Target, a bacterial DUF2795 domain-containing protein: MTRGLGGNSPANVQKYLSGVGYPADKQDLIEAARRNDAPDEVMQTIRKLPEDHYGGPQDVMKGYGEIE

Starting antibody Fv, numbered sequentially along each chain: VH: EVQLLESGGGLVQPGGSLRLSCAASGFTFSSHEMSWVRQAPGKGLEWVSSISSRLGSTYYADSVKGRFTISRDNSKNTLYLQMNSLRAEDTAVYYCARFPKTSSDSPDGRGVWGQGTTVTVSS VL: QAVLTQPASLSASPGASASLTCTLRSGFSERINTVYWYQQKPGSPPQYLLRYNSDSNKQQGSGVPSRFSGSKDASANAGILLISGLQSEDEADYYCMIRLGMNQVFGGGTKLTVL

The predicted pose of the binder on its target:
């Protein structure tokens, strides 16, 4: 489980990134999640991702291991 | 003040090796993606390699894959480029660059370039 | 054929505006996302000018005047650097850059001459 996320899964976070175009920066991910009405818990998860640039959904998933 | 200071350039024969260093100061080095970008004499900018901030993921231009290795030592605030099997077409000024962030409005989130170090590959 | 195309040169008068384009070659499935712009004067390293993704996701480089601005033309798959109120010190080479995946791709550069 990702620590500090109240039990949210990587798959749950990816649900709120529907429609994001890659390559994407973190601001693009945040805006996409906001447009999809992501709850605050999911928004905080996205903000805590360690990198600023993502070439695809797989790069977002790599960042989950570094979230506290 | 943010500074990036490259060193390690020089004259080398084809097939030789050089290791470039970039000493970073004035910012939290470990939180930034870093890149090497080169410029051959009279030519434009060419991306060489990048390394992510914390994950340590590395990326290379096709022209240097298998010959060049980017690395970083966050405890020393230093970026490196190991260049092996050098060719004449690797002759260029090599710049260390801090990649701009989207997550910060502060000067810490803006792109910065070093002064460059010159690599000449010639017999 | 360059991946990113910039006109090799452009001239404009002091006080006028220059519109520098940066076009992604057709045949790529990726869209232009953020366009990064750099200025380089002779004998000097490049300097970061700005990045533009959208009006809500953009950034001016340190000390870069507001007369430098970015935009995109989605139909042309192009980034645009607008320099208004041209001054003699704006004479320089200008490079665009985008990411394709995690790679970075620079355009060939435009030499801007201020007559």
């Amino acid at each position: 489980m990702t620590r500090g996320l109240g039990g949210n899964s990587p798959a749950n976070v990816q649900k709120y990134l529907s429609g994001v175009g890659y390559p994407a920066d973190k601001q693009d991910l945040i805006e996409a999640a906001r447009r999809n009405d992501a709850p605050d818990e999911v928004m905080q998860t996205i903000r805590k991702l360690p990198e600023d640039h993502y070439g695809g959904p797989q790069d977002v998933m790599k960042g989950y291991g570094e979230i506290e | 003040e943010v500074q990036l200071l490259e060193s390690g350039g020089g004259l080398v024969q084809p097939g030789g090796s050089l290791r470039l260093s970039c000493a970073a100061s004035g910012f939290t080095f470990s939180s930034h993606e870093m890149s090497w970008v080169r410029q051959a004499p009279g030519k434009g900018l060419e991306w060489v390699s990048s390394i992510s901030s914390r994950l340590g993921s590395t990326y290379y231009a096709d022209s240097v894959k298998g010959r060049f290795t980017i690395s970083r030592d966050n405890s020393k605030n230093t970026l490196y480029l190991q260049m092996n099997s050098l060719r004449a077409e690797d002759t260029a000024v090599y710049y260390c660059a801090r990649f701009p962030k989207t997550s910060s409005d502060s000067p810490d989130g803006r792109g910065v370039w070093g002064q460059g170090t010159t690599v000449t590959v010639s017999s | 054929q360059a991946v990113l195309t910039q006109p090799a040169s452009l001239s404009a008068s002091p006080g006028a505006s220059a519109s520098l384009t940066c076009t992604l070659r057709s045949g790529f499935s990726e869209r232009i996302n953020t366009v990064y712009w750099y200025q380089q004067k002779p004998g000097s390293p490049p300097q970061y000018l700005l990045r533009y993704n959208s009006d809500s996701n953009k950034q001016q480089g340190s000390g870069v005047p507001s007369r430098f601005s970015g935009s995109k033309d989605a139909s042309a798959n192009a980034g645009i650097l607008l320099i208004s109120g041209l001054q003699s010190e704006d004479e320089a080479d200008y490079y665009c850059m985008i990411r394709l995946g995690m790679n970075q791709v620079f355009g060939g550069g435009t030499k801007l001459t201020v007559l």

All structures and effects on binding were computational predictions rather than measurements.

## Trial 1: VH F99Q and VL N53K

These substitutions lay in CDR-H3 and CDR-L2. The starting design could not be placed reliably on the target, so the original residues had no assignable contacts. The pair was a predicted winner by a wide margin, and the variant became the parent.

VL K53 formed salt bridges with target D25 and D28 and a hydrogen bond to target Q27, whereas VH Q99 made no consistent contact. A positive charge beside the two carboxylates plausibly anchored the complex, although an indirect contribution from VH F99Q could not be excluded.

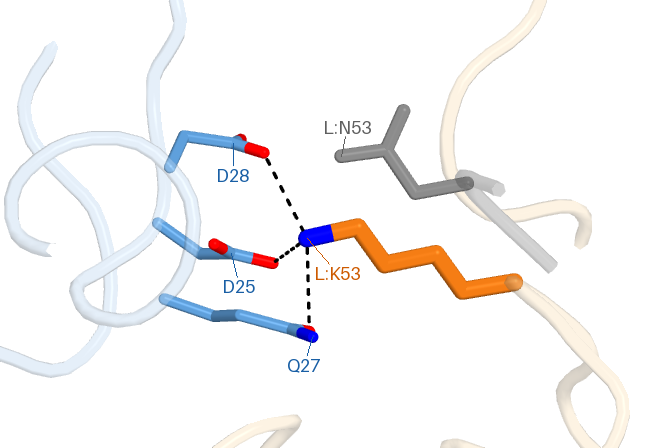
VL N53K with target D25, Q27 and D28 (old side chain gray, new side chain orange, target residues blue). Throughout, dashed lines are the polar contacts of just the one model drawn; the text follows the consensus of the predictions, so the two can differ.

## Trial 2: VH Y59R and VL R99S

VH Y59 (CDR-H2) hydrogen-bonded to target D59, and VL R99 (CDR-L3) lay against target H53 and hydrogen-bonded to it. With both substitutions, the complex was predicted to form far less readily, and the parent was retained.

No reliable binding mode emerged. Two separate attachments had probably been disrupted, but their contributions could not be distinguished.

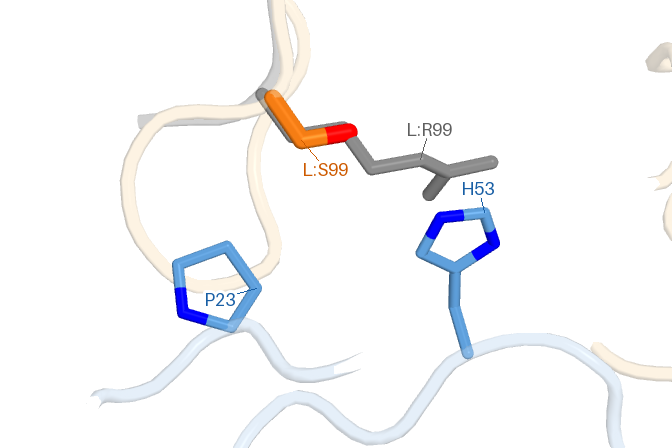
VL R99S with target P23 and H53, the variant superimposed on the parent's pose.

## Trial 3: VH L55R and VH P107S

VH L55 (CDR-H2) nestled among target E51, Y54, K62, G63 and E66, with a backbone hydrogen bond to E51. VH P107 (CDR-H3) had no persistent target partner. The variant's modelled interaction lost strength against the parent.

VH R55 contacted only target E66, and VH S107 remained unengaged. Hydrogen bonds from VH R54, S57 and T102 also disappeared. Leucine likely fitted the nonpolar parts of the surrounding side chains better than the longer, charged arginine.

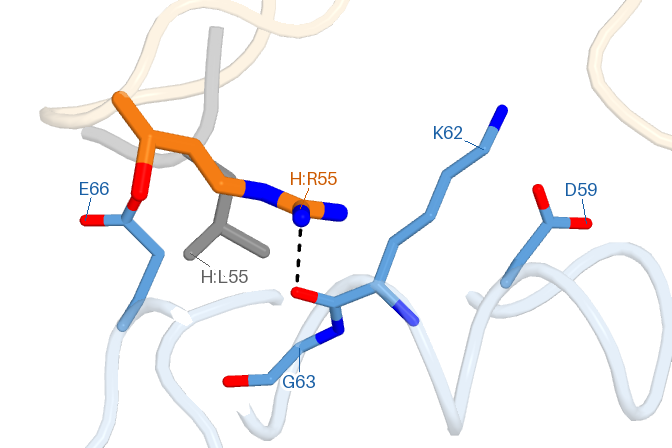
VH L55R with target D59, K62, G63 and E66, the parent superimposed on the variant's pose.

## Trial 4: VH S57N

VH S57 (CDR-H2) hydrogen-bonded to target D59. The binder bearing VH S57N was predicted to hold the target better than the parent, and replaced it.

VH N57 rested against target D59 and hydrogen-bonded to target K62, while VH S52 gained a hydrogen bond to target E51. The longer amide side chain apparently engaged two helical residues where serine had reached one.

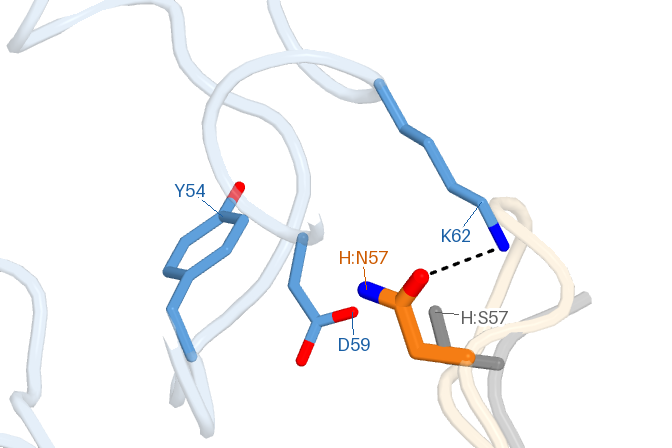
VH S57N with target Y54, D59 and K62.

## Trial 5: VH L55R and VH T102S

VH L55 now contacted target P50, E51, K62, G63 and E66. VH T102 (CDR-H3) hydrogen-bonded to target D25 and D52 and lay against D25 and H53. Incorporating both substitutions greatly reduced predicted affinity, and neither was kept.

The binder shifted, leaving VH R55 against target E66 and hydrogen-bonded to the target G65 backbone, and VH N57 lost its contacts. VH S102 preserved threonine's hydrogen bonds, though not its packing. Together with trial 3, this suggested that the arginine was the main liability.

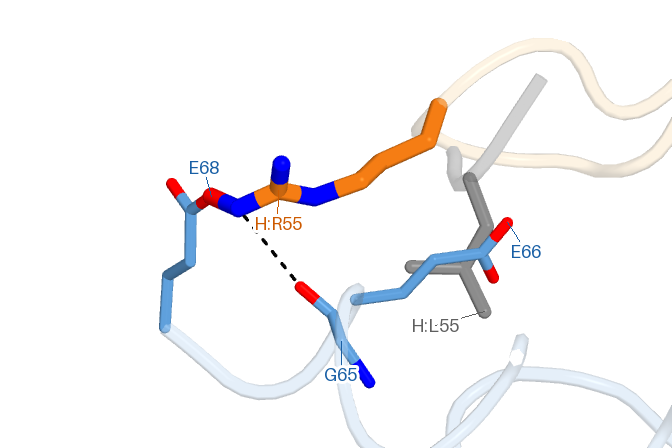
VH L55R with target G65, E66 and E68, the parent superimposed on the variant's pose.

## Trial 6: VL L100R and VL G101L

Both original CDR-L3 residues only grazed target P23. The pair was a heavy loser in predicted binding, and the parent stood.

VL R100 and L101 remained marginal to target P23, with L101 also brushing target G55. Hydrogen bonds from VH S52 to target E51 and from VL N33 to target D28 were lost. The local contacts did not explain so large a decline; replacing glycine may have restricted the loop's conformation.

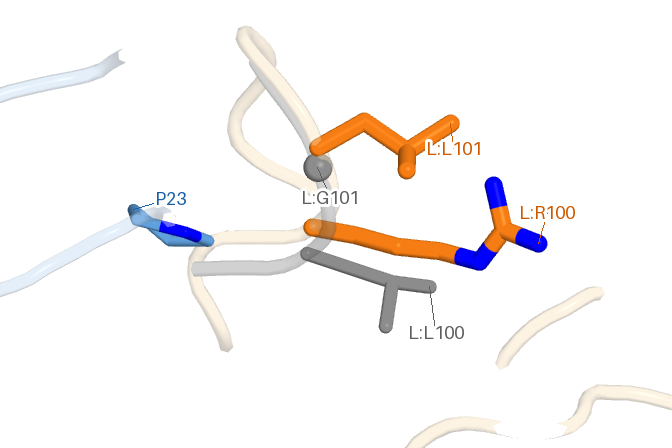
VL L100R and VL G101L with target P23.

## Trial 7: VH E33R and VL K53T

VH E33 (CDR-H1) lightly contacted target H53, while VL K53 engaged target D25, Q27 and D28. After these substitutions, the complex was expected to form much less readily, and both were discarded.

The variant could not be positioned with confidence. Threonine lacks lysine's reach and charge, so loss of the salt bridges was a likely cause, consistent with trial 1. The bulky VH R33 may also have interfered.

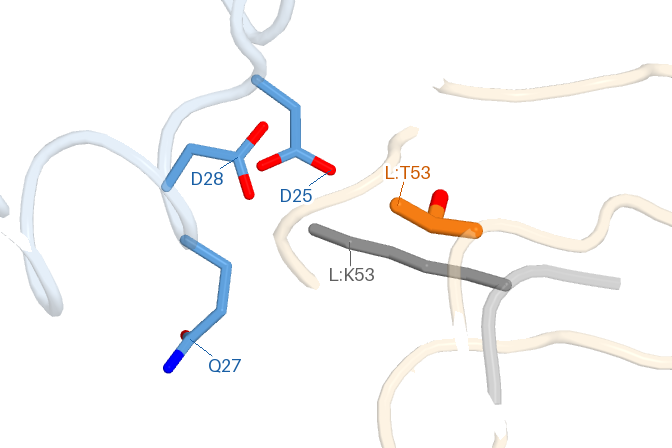
VL K53T with target D25, Q27 and D28.

## Trial 8: VH S52T and VH Y59H

In CDR-H2, VH S52 abutted and hydrogen-bonded to target E51. VH Y59 lay over target G55, hydrogen-bonding to its backbone and to target D59. The variant's computed interaction was far weaker than the parent's.

VH T52 kept serine's contacts, but VH H59 had no stable partner, and VH N57 disengaged from target D59 and K62. New VL contacts did not compensate. Histidine was probably too short to replace tyrosine, although its effect was not isolated.

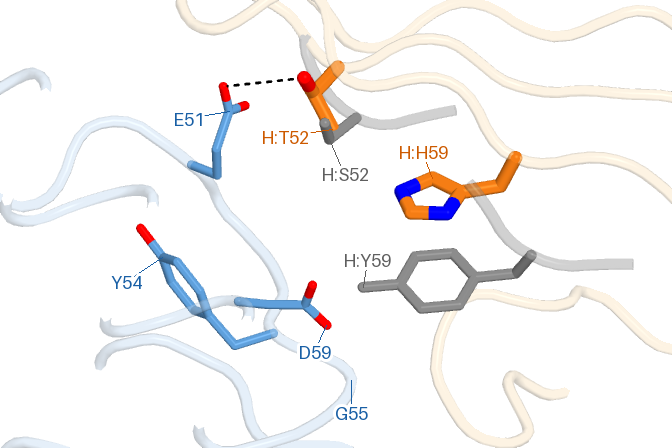
VH S52T and VH Y59H with target E51, Y54, G55 and D59.

## Trial 9: VH S53R and VL R99V

VH S53 (CDR-H2) hydrogen-bonded to target E51 through both backbone and side chain, and VL R99 contacted target P23 and H53. The binder bearing both substitutions was predicted to adhere far worse than the parent.

Its placement was too uncertain to assign contacts. Arginine may have crowded the site where serine held target E51, and valine's side chain could not hydrogen-bond to target H53.

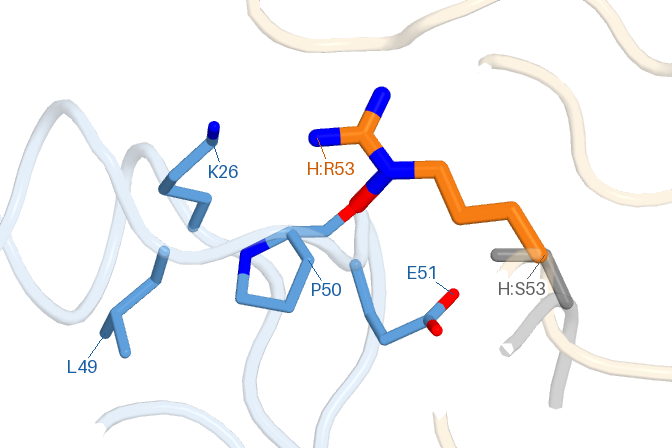
VH S53R with target K26, L49, P50 and E51.

## Trial 10: VH L55H and VL G101L

VH L55 sat between the target's P50–E51 loop and its K62–E66 helical segment, while VL G101 skimmed target P23. Incorporating the pair sharply lowered predicted affinity, so the parent was unchanged.

The binder moved, VH H55 touched only target E66, and VH R54 and N57 lost their hydrogen bonds. VL L101 gained a backbone hydrogen bond to target H53. Like arginine, the polar histidine seemed a poor substitute for leucine, but VL G101L had also featured in an earlier decline.

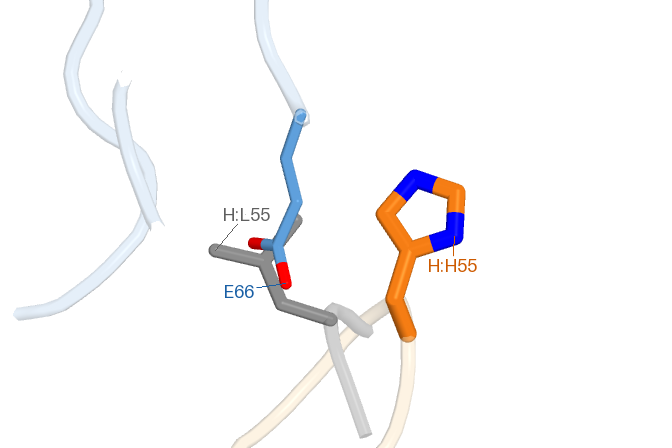
VH L55H with target E66, the parent superimposed on the variant's pose.

## Trial 11: VH S52T and VH N57S

VH S52 hydrogen-bonded to target E51, and VH N57 spanned target D59 and K62. This combination was a predicted loser for binding and was not carried forward.

VH T52 touched target E51 without a hydrogen bond, and VH S57 scarcely reached target K62. Reversal of the trial 4 substitution probably accounted for at least part of the decline.

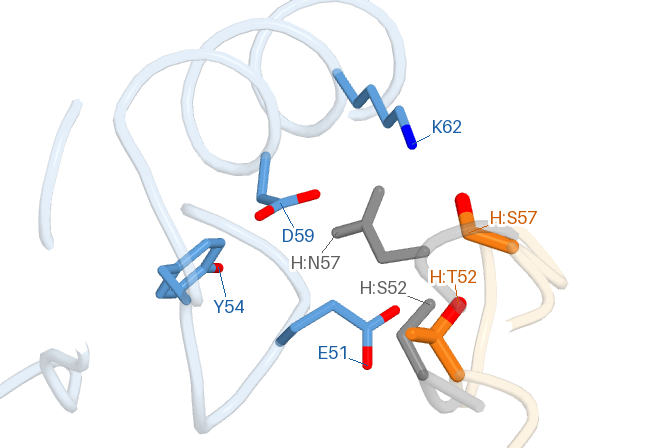
VH S52T and VH N57S with target E51, Y54, D59 and K62.

## Trial 12: VH R54K

VH R54 (CDR-H2) hydrogen-bonded through its backbone to target E51. With lysine there, the complex was predicted to form about as readily, and the parent was kept.

VH K54 made the same bond. The exchange was presumably tolerated because it preserved both the charge and the main-chain contact.

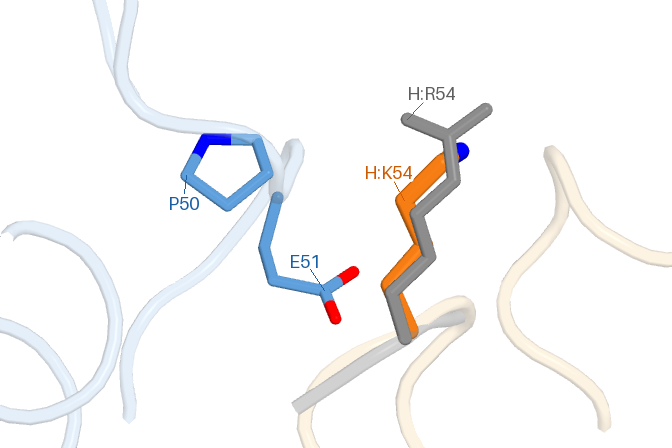
VH R54K with target P50 and E51.

## Trial 13: VH L55M and VL R99N

VH L55 contacted target P50, E51, K62, G63 and E66. VL R99 rested on target P23 and H53, hydrogen-bonding to the latter. The variant's predicted interaction fell below the parent's in strength.

VH M55 retained leucine's contacts and added target Y54, whereas VL N99 only brushed its partners. VH Y59 also lost contact with target G55. Since methionine appeared to fit, the shortened VL side chain was the likelier cause.

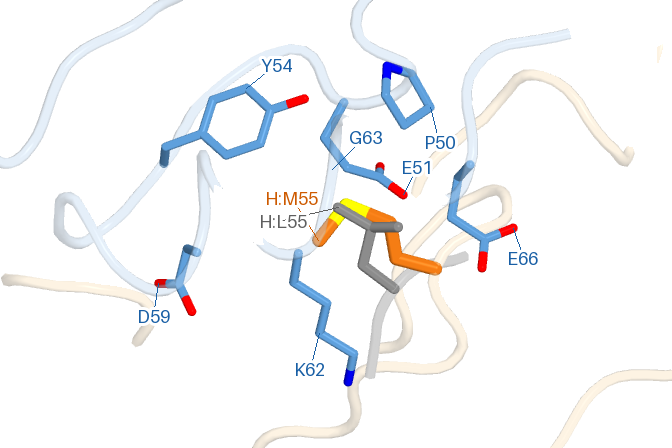
VH L55M with target P50, E51, Y54, D59, K62, G63 and E66.

## Trial 14: VH T102S and VL Q104W

VH T102 hydrogen-bonded to target D25 and D52 and pressed against D25 and H53. VL Q104 (CDR-L3) made no sustained contact. The binder bearing both substitutions was predicted to grip the target better and became the parent.

VH S102 kept the hydrogen bonds without the packing, and VL W104 remained unengaged. New hydrogen bonds joined VH S103 to the target K26 backbone and VH N57 to target D59, while VH S52 released target E51. Serine may have let CDR-H3 settle differently, or tryptophan may have supported the loops indirectly; the contacts did not resolve this.

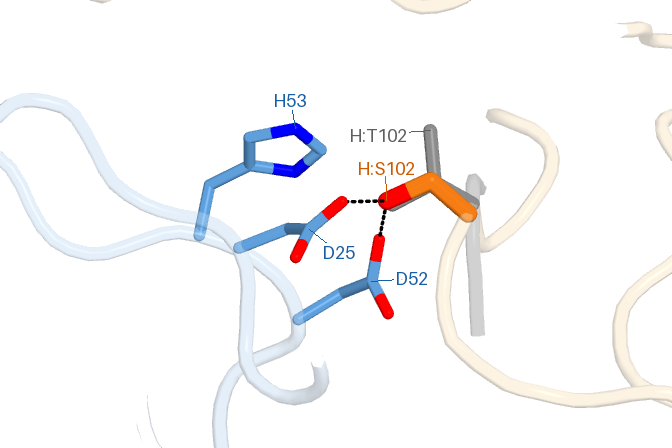
VH T102S with target D25, D52 and H53.

## Trial 15: VL N33H and VL R99T

VL N33 (CDR-L1) had no regular target partner, while VL R99 lay against and hydrogen-bonded to target H53. Incorporating both substitutions greatly reduced expected affinity, and the parent was retained.

VL H33 stayed unengaged, and VL T99 only grazed target H53. VH S103 lost its hydrogen bonds, and VH E33 approached the like-charged target E51 and D52, although it hydrogen-bonded to the D52 backbone. Removing the arginine may have unsettled the wider interface.

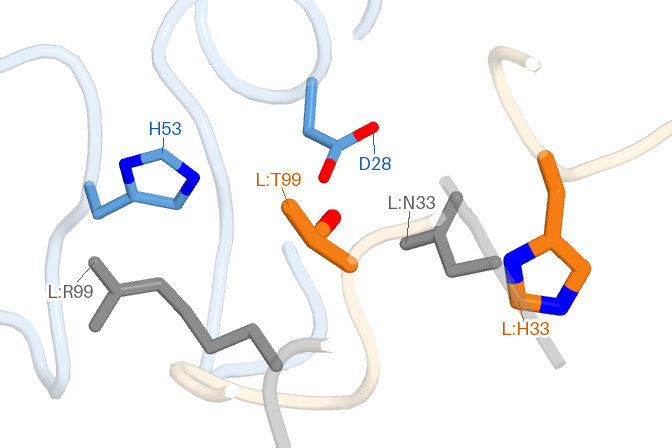
VL N33H and VL R99T with target D28 and H53.

## Final design and target preferences

The best design came from trial 14 and carried VH S57N, F99Q and T102S with VL N53K and Q104W. Its predicted binding was far better than that of the starting design, and its interface was modelled with moderate confidence.

Final sequence: VH: EVQLLESGGGLVQPGGSLRLSCAASGFTFSSHEMSWVRQAPGKGLEWVSSISSRLGNTYYADSVKGRFTISRDNSKNTLYLQMNSLRAEDTAVYYCARQPKSSSDSPDGRGVWGQGTTVTVSS VL: QAVLTQPASLSASPGASASLTCTLRSGFSERINTVYWYQQKPGSPPQYLLRYKSDSNKQQGSGVPSRFSGSKDASANAGILLISGLQSEDEADYYCMIRLGMNWVFGGGTKLTVL

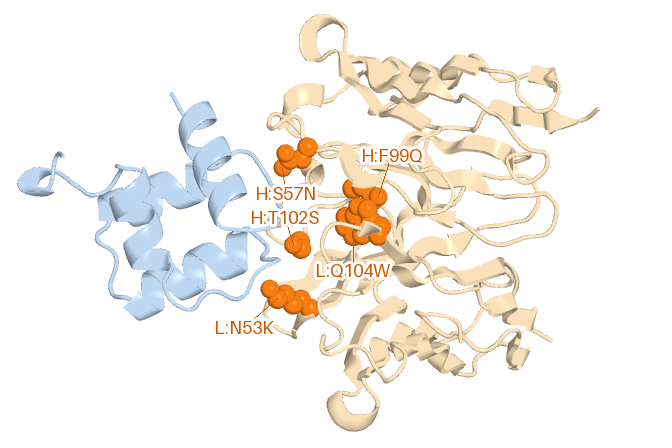
The final complex, with the target pale blue, the binder pale orange and side chains that differ from the start as orange spheres.

In VL, the predictions favored long, positively charged side chains at two sites: K53 against target D25 and D28, and R99 against target H53. VL M102 added packing against target H53, Y54 and G55.

In VH, they favored small hydroxyl residues beside the target's acidic loops: S53 at target E51, S102 at target D25 and D52, and S103 at target K26, Q27 and D52. The target helix was best matched by a nonpolar VH L55, for which methionine might substitute, and by the amide of VH N57, which reached target D59 and K62. VH position 54 accepted arginine or lysine.

The predictions disfavored arginine or histidine at VH 55, shorter residues at VL 53, VL 99 or VH 57, bulky residues at VH 53 or VL 101, and replacement of VH Y59. Except at VH 57, these cautions rested on paired substitutions. Positive charge appeared useful where it had a well-placed partner, since every variant that introduced an arginine was predicted to bind worse despite the site's acidity.